# A nanobody interface along the strands of CsgC

A lysine stood out among the hydrophobic side chains on the strands of the target, the curli assembly protein CsgC from Mesorhizobium, offering a nanobody both a charge and a long aliphatic stem. All structures and outcomes described here were computed rather than measured.

Target sequence: MSIKPHFFAALAPVLLSTASEASMSDQVISGEILDNRITACGVSIDDGQMATLRPFIETSANISGIFRVSVTKRSVSGTSMMNQDNAFSAGSLGNVRLVVDRPSKLSIQMIVNDADGRALCRLAAEIDLKPAEVRT

Starting nanobody: QVKLQQSGGGLVQPGGSLRLSCAASESVFGIINMGWYRQAPGNQRELVATITGDGRTNYADSVKGRFTISRDNAKNTVYLQMNNLEPGDTAVYYCNLLRRLTSDIALLYWGQGTQVTVSS

In silico complex, binder last:
């Protein structure tokens, strides 16, 4: 529907810089492991100007399946909601990431199932994304 | 799900040229920008060039005048033309695509990476 121009303008420069950052501290929100082939799962959140969320599972097994990520985001600009269903393979949830501005409050849900419909990981979390730390 | 497929890398001598390609697997609405980044071993991934949905370009100082980013919207493809290559351009090159999902949530997709080696 309508586009929030201030969000769009802030996204372009900050997201370009976050792609070049390394050695940043990530916040990891752990999911519930539901299958013994999974050693860890959850959502990793970069501490850059924009929050970049990376869904993940860790496994040595060659697993394929579907994962769903649902996010409700609350900020001064209002409330946004999204759902994404994504296929994955080779034990990796892939190279897609969600990008949200700071500060905001997130309600995140994730469900990861293998190709047979077995649950691998489940996550439900409330996250308060603080303003990015200003670097001098 | 959108996938970015990269091609066009390889080994080239100093002074040579390469063109990198990055094709989206389907049409993408709401593209904010597409870009090229590179990472040499032991270094951070760094910006090389970006192009916005409306065609505005931006370049890192180290590549200005040598590299050109362009898009072919009909093919959902972004290109990086790299001329006068130097050994310092040796890196894995990654493309990305940033698209709007809602008014204030975006999706960032990365390509798989393409090795570029500039060596005599």
């Amino acid at each position: 529907m309508s586009i929030k121009p201030h969000f769009f303008a802030a996204l372009a420069p900050v997201l370009l810089s976050t792609a070049s950052e390394a050695s940043m501290s990530d916040q990891v929100i752990s999911g519930e492991i539901l299958d013994n082939r999974i050693t860890a799962c959850g959502v990793s959140i970069d501490d850059g100007q924009m929050a970049t969320l990376r869904p993940f599972i860790e496994t040595s097994a060659n697993i394929s399946g579907i994962f769903r990520v649902s996010v409700t985001k609350r900020s001064v600009s209002g409330t946004s909601m999204m759902n994404q269903d994504n296929a994955f393979s080779a034990g990796s949830l892939g190279n897609v990431r969600l990008v949200v501005d700071r500060p905001s409050k997130l309600s995140i849900q994730m469900i990861v199932n293998d190709a047979d419909g077995r649950a691998l990981c489940r996550l439900a979390a409330e996250i308060d994304l603080k303003p990015a730390e200003v670097r001098t | 799900q959108v996938k970015l497929q990269q091609s066009g890398g390889g080994l080239v001598q100093p002074g040579g040229s390469l063109r990198l390609s990055c094709a989206a697997s389907e049409s993408v609405f709401g593209i904010i920008n597409m870009g090229w980044y590179r990472q040499a071993p032991g270094n951070q991934r760094e910006l090389v060039a970006t192009i916005t949905g409306d065609g505005r370009t931006n370049y890192a100082d180290s590549v200005k005048g040598r590299f050109t980013i362009s898009r072919d919207n009909a093919k959902n493809t972004v290109y990086l033309q790299m001329n006068n290559l130097e050994p310092g351009d040796t890196a894995v090159y990654y493309c990305n695509l940033l698209r709007r999902l809602t008014s204030d949530i975006a999706l960032l997709y990365w390509g798989q990476g393409t090795q570029v080696t500039v060596s005599s």

Numbering is sequential along each chain, not by an antibody scheme. The lysine, target K73, formed a salt bridge with D104 in the binder's CDR3 loop, while binder A106 and L108 paired backbones with target V99 and R97. Each candidate was made from the best design so far, the incumbent.

## The CDR3 flanks and CDR1

The first candidate changed L to F at position 101, where leucine rested against target M82 and Q84. Predicted binding was about unchanged, and the incumbent stayed. Phenylalanine met the same residues, apparently adding little.

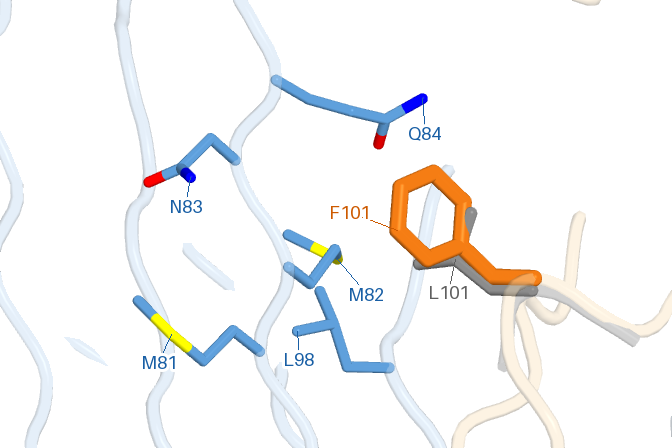
L to F at position 101, with the old side chain gray, the new one orange, and target residues including M82 and Q84 blue. The close-ups each come from a single predicted structure, whose polar contacts are dashed; the discussion ignores those that don't recur across predictions.

Next came N to M at position 96, which lacked steady target contact, and A to V at position 106, the backbone partner of target V99. Together they greatly impaired predicted binding. No reliable pose emerged, and neither change could be blamed individually.

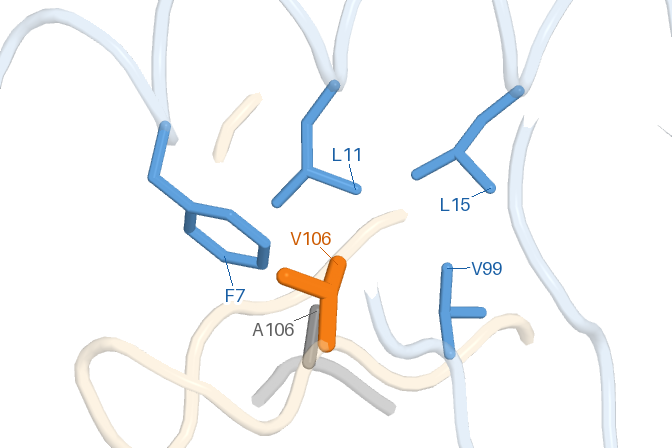
A to V at position 106, overlaid on the incumbent's pose near target F7, L11 and V99.

I to M at position 32 altered a CDR1 residue lying against target F8. The expectation was weaker binding. The binder's placement became uncertain; perhaps flexible methionine fitted the aromatic ring less well than branched isoleucine.

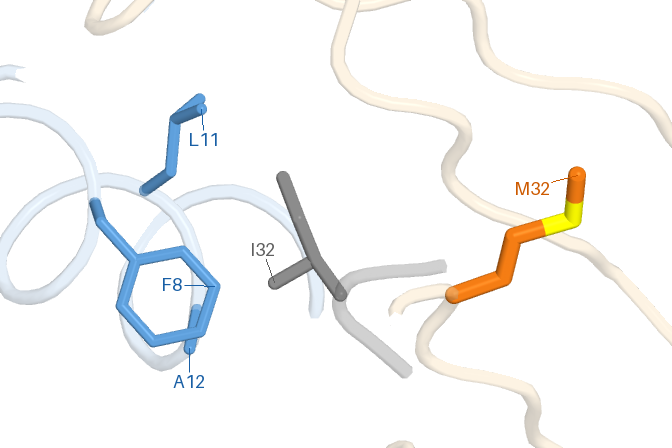
I to M at position 32, overlaid on the incumbent's pose near target F8 and L11.

I to M at position 32 was then paired with S to N at position 103, where serine grazed target S2, K4, F7 and S80. The computed effect on binding was a decrease. No dependable pose appeared, so asparagine evidently did not rescue the methionine.

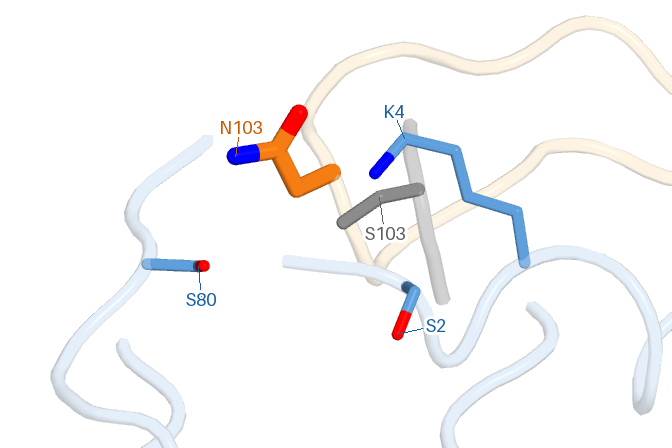
S to N at position 103, near target S2, K4 and S80.

Another candidate combined I to F at position 32, beside target F8, with T to N at position 102, which brushed target S80, M81 and M82. With both applied, binding was predicted to weaken. The geometry was too uncertain to explain why.

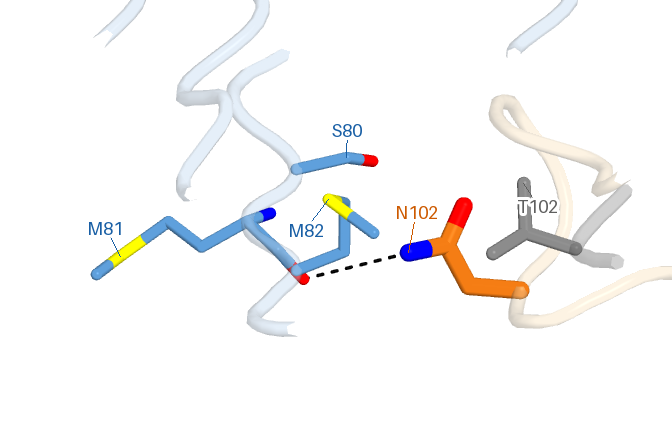
T to N at position 102, near target S80, M81 and M82.

I to L at position 32 and Y to S at position 109 replaced residues touching target F8 and V96, respectively. The pair severely impaired modelled binding. No pose was convincing; losing the ring beside target V96 may have mattered, but was not tested separately.

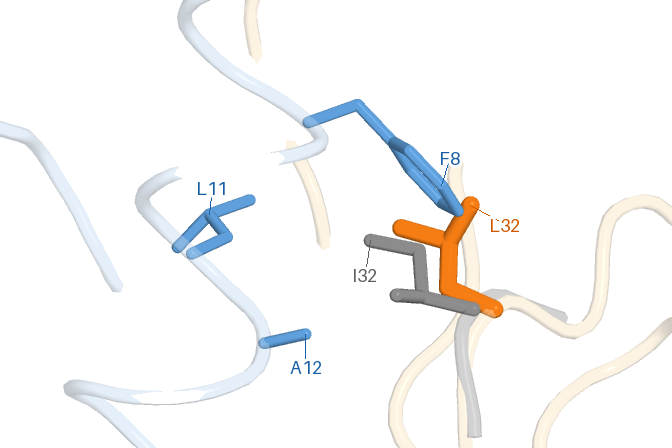
I to L at position 32, overlaid on the incumbent's pose near target F8 and A12.

## The target's S77 loop and the paired strand

S to R at position 103 replaced the serine that skimmed target S2, K4, F7 and S80. The expectation was stronger binding, and this candidate became the incumbent. In a shifted pose, arginine hydrogen-bonded to the backbone of target S77, and binder Q1 to that of target A87. The longer side chain plausibly brought the target loop within reach.

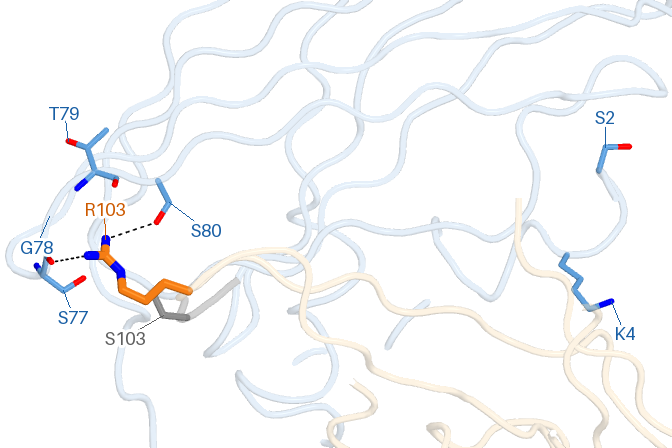
S to R at position 103, near target S77, G78 and S80.

R to A at position 103 removed the side chain bonded to target S77, while L to Q at position 107 replaced a leucine touching target V96 and L98. The computed effect was a large decrease in binding. Without a trustworthy pose, the loss could have reflected the missing hydrogen bond, reduced hydrophobic contact, or both.

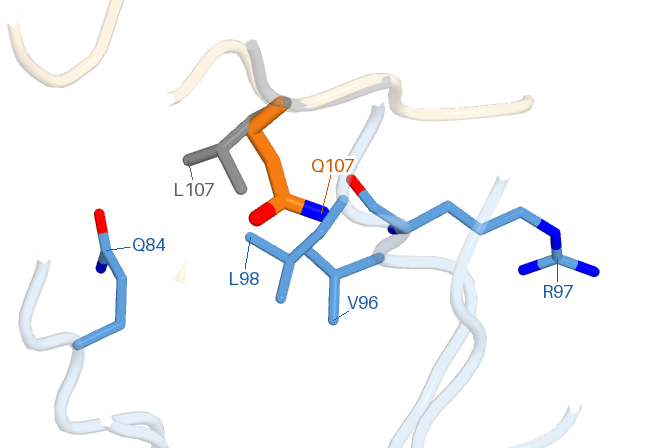
L to Q at position 107, overlaid on the incumbent's pose near target Q84, V96 and L98.

L to G at position 108 came with Y to W at position 109. The leucine had paired backbones with target R97 and leaned on target V99; the tyrosine had touched target V96. With these changes, binding was predicted to weaken sharply. The complex was poorly defined, possibly because glycine loosened the strand or tryptophan was too bulky.

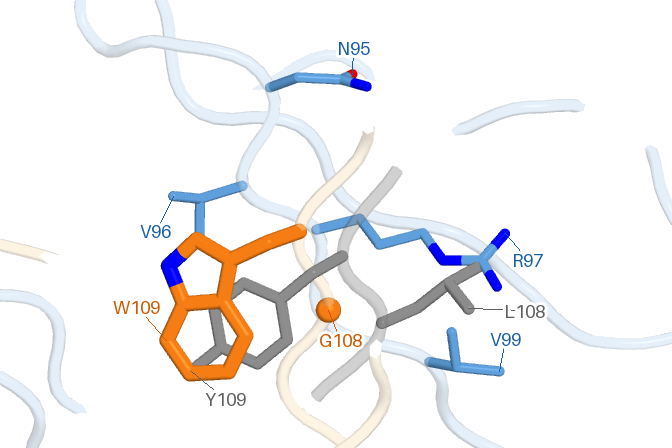
L to G at position 108 and Y to W at position 109, near target V96, R97 and V99.

A to K at position 106 lengthened the small residue bonded to the backbone of target V99. Introduced into the incumbent, it greatly impaired predicted binding. No clear pose resulted, suggesting that this version of the interface accommodated lysine poorly.

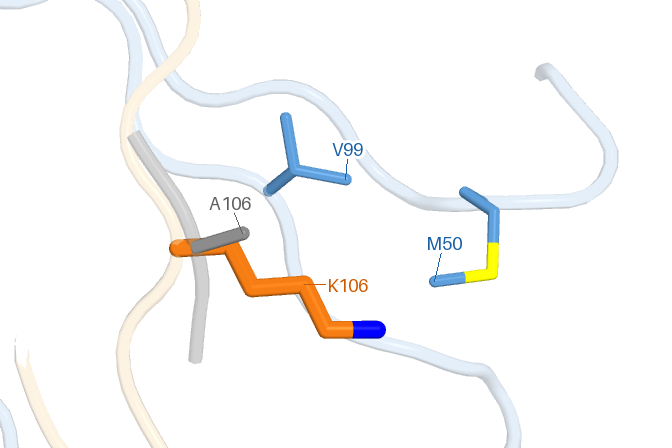
A to K at position 106, overlaid on the incumbent's pose near target M50 and V99.

R to F at position 103 and Y to F at position 109 replaced the partners of target S77 and V96. Binding was expected to strengthen, and both changes were carried forward. Binder F103 lay against target S77, G78 and S80, whereas F109 only grazed target N95. Binder Q1 and T102 gained contact with target V96 and S80, respectively, although hydrogen bonds to target A87 and S77 disappeared. A flat ring may have suited this loop of small residues, but neither change was isolated.

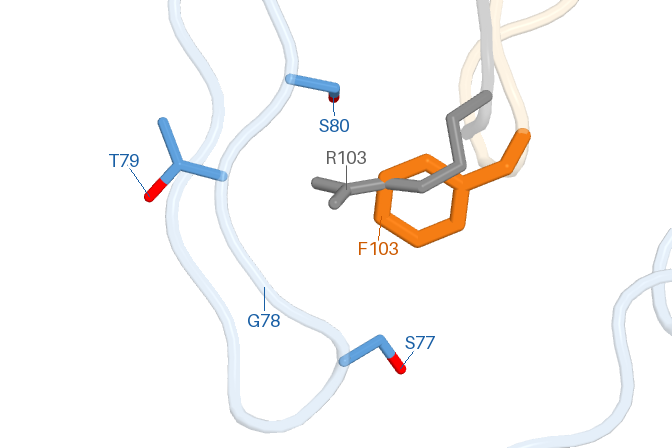
R to F at position 103, with the old binder overlaid on the new pose near target S77, G78 and S80.

A to K at position 106 and L to Q at position 107 were then combined. The alanine had touched target F8 and paired with target V99; the leucine had rested on target L98. The computed effect on binding was an increase, giving a new incumbent. The pose shifted: K106 kept the backbone bond, and Q107 retained its packing while hydrogen-bonding to target Q84. Binder T102 gained a hydrogen bond to target S80, and packing against target F7, F8 and V99 was lost. Both changes had appeared in much poorer candidates, so their value probably depended on each other, on the new phenylalanines, or on both.

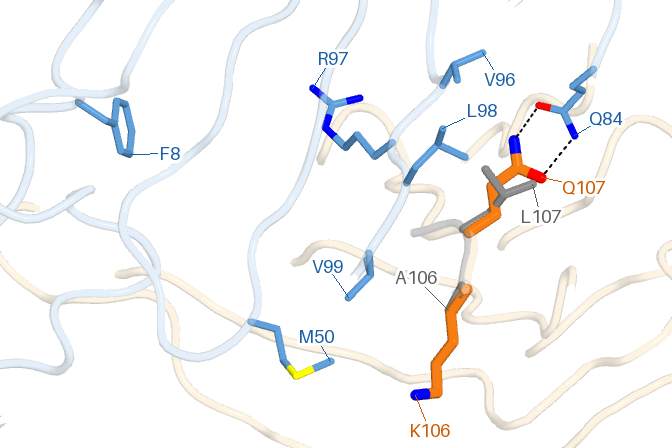
A to K at position 106 and L to Q at position 107, near target Q84, L98 and V99.

## Side chains along the CDR3 strand

F to M at position 109 replaced a ring in only faint contact with target N95. With it applied, binding was predicted to weaken greatly. No secure pose remained. The faint contact did not explain this, though the ring may have supported the binder's own loop.

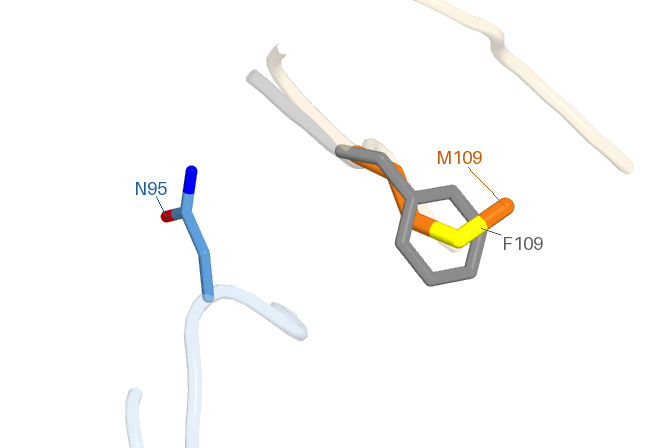
F to M at position 109, near target N95.

I to L at position 105 altered the residue nestled among target K73, M82 and V100. The swap severely impaired modelled binding. The binder could not be placed reliably; since the side chains are isomers, the position of the branch probably mattered.

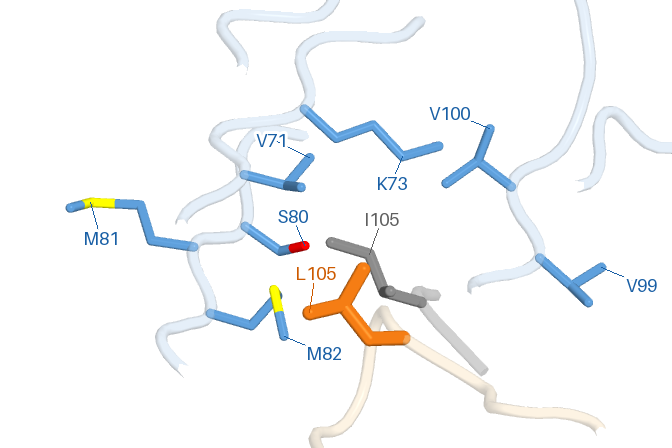
I to L at position 105, overlaid on the incumbent's pose near target K73, M82 and V100.

T to D at position 102 and L to Y at position 108 changed residues hydrogen-bonded to target S80 and the target R97 backbone, respectively. Binding was expected to be far weaker. The pose was unresolved, leaving added charge and added bulk as possible causes.

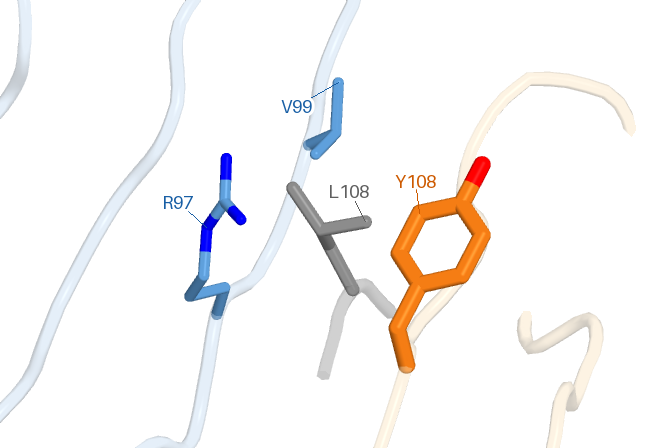
L to Y at position 108, near target R97 and V99.

L to Y at position 108, the backbone partner of target R97, was also tried alone. The computed effect was a large decrease in binding, again without a credible pose. Tyrosine thus sufficed for the loss, perhaps because its ring disturbed the strand pairing.

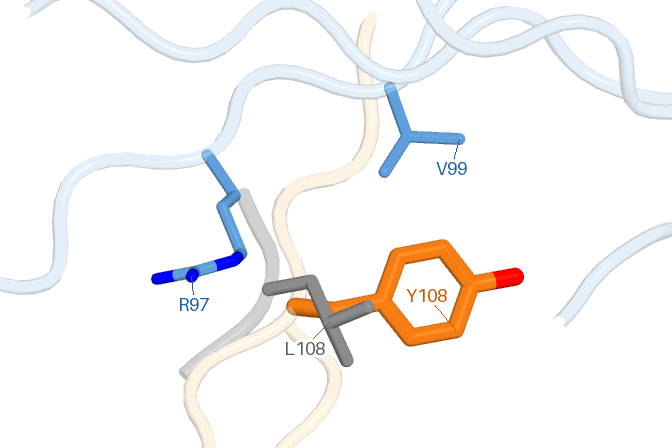
L to Y at position 108, overlaid on the incumbent's pose near target R97 and V99.

## The interface as a whole

The best design carried S to F at position 103, A to K at position 106, L to Q at position 107 and Y to F at position 109. Its predicted binding was far better than the starting nanobody's, with moderate confidence in the interface.

Final nanobody: QVKLQQSGGGLVQPGGSLRLSCAASESVFGIINMGWYRQAPGNQRELVATITGDGRTNYADSVKGRFTISRDNAKNTVYLQMNNLEPGDTAVYYCNLLRRLTFDIKQLFWGQGTQVTVSS

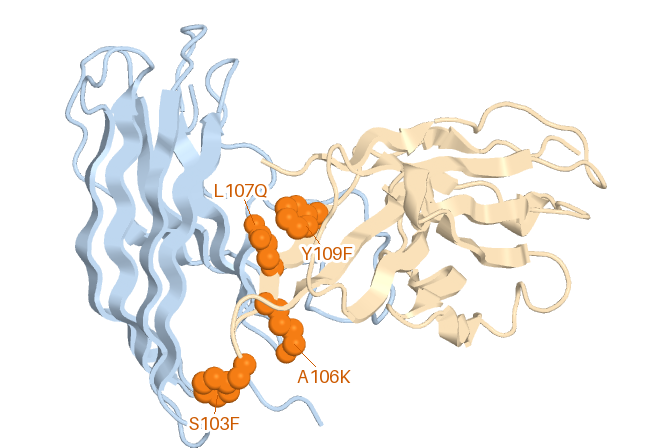
The final complex, with the target pale blue, the binder pale orange and the changed side chains as orange spheres.

The predictions favored a CDR3 that paired its backbone at positions 106 and 108 with target V99 and R97, and met target K73 with aspartate at 104 and isoleucine at 105. The preferred combination placed phenylalanine at 103 against the target's S77 loop, threonine at 102 beside target S80, and glutamine at 107 beside target Q84, accompanied by lysine at 106. Binder framework residues Q1, Q44 and W110 added hydrogen bonds, though they, like D104, were never varied.

The predictions also favored keeping leucine at 108 and a ring of phenylalanine's size at 109. They argued against methionine at 32 or 109, leucine at 105 and tyrosine at 108, and against transferring the lysine at 106 or glutamine at 107 without the surrounding changes.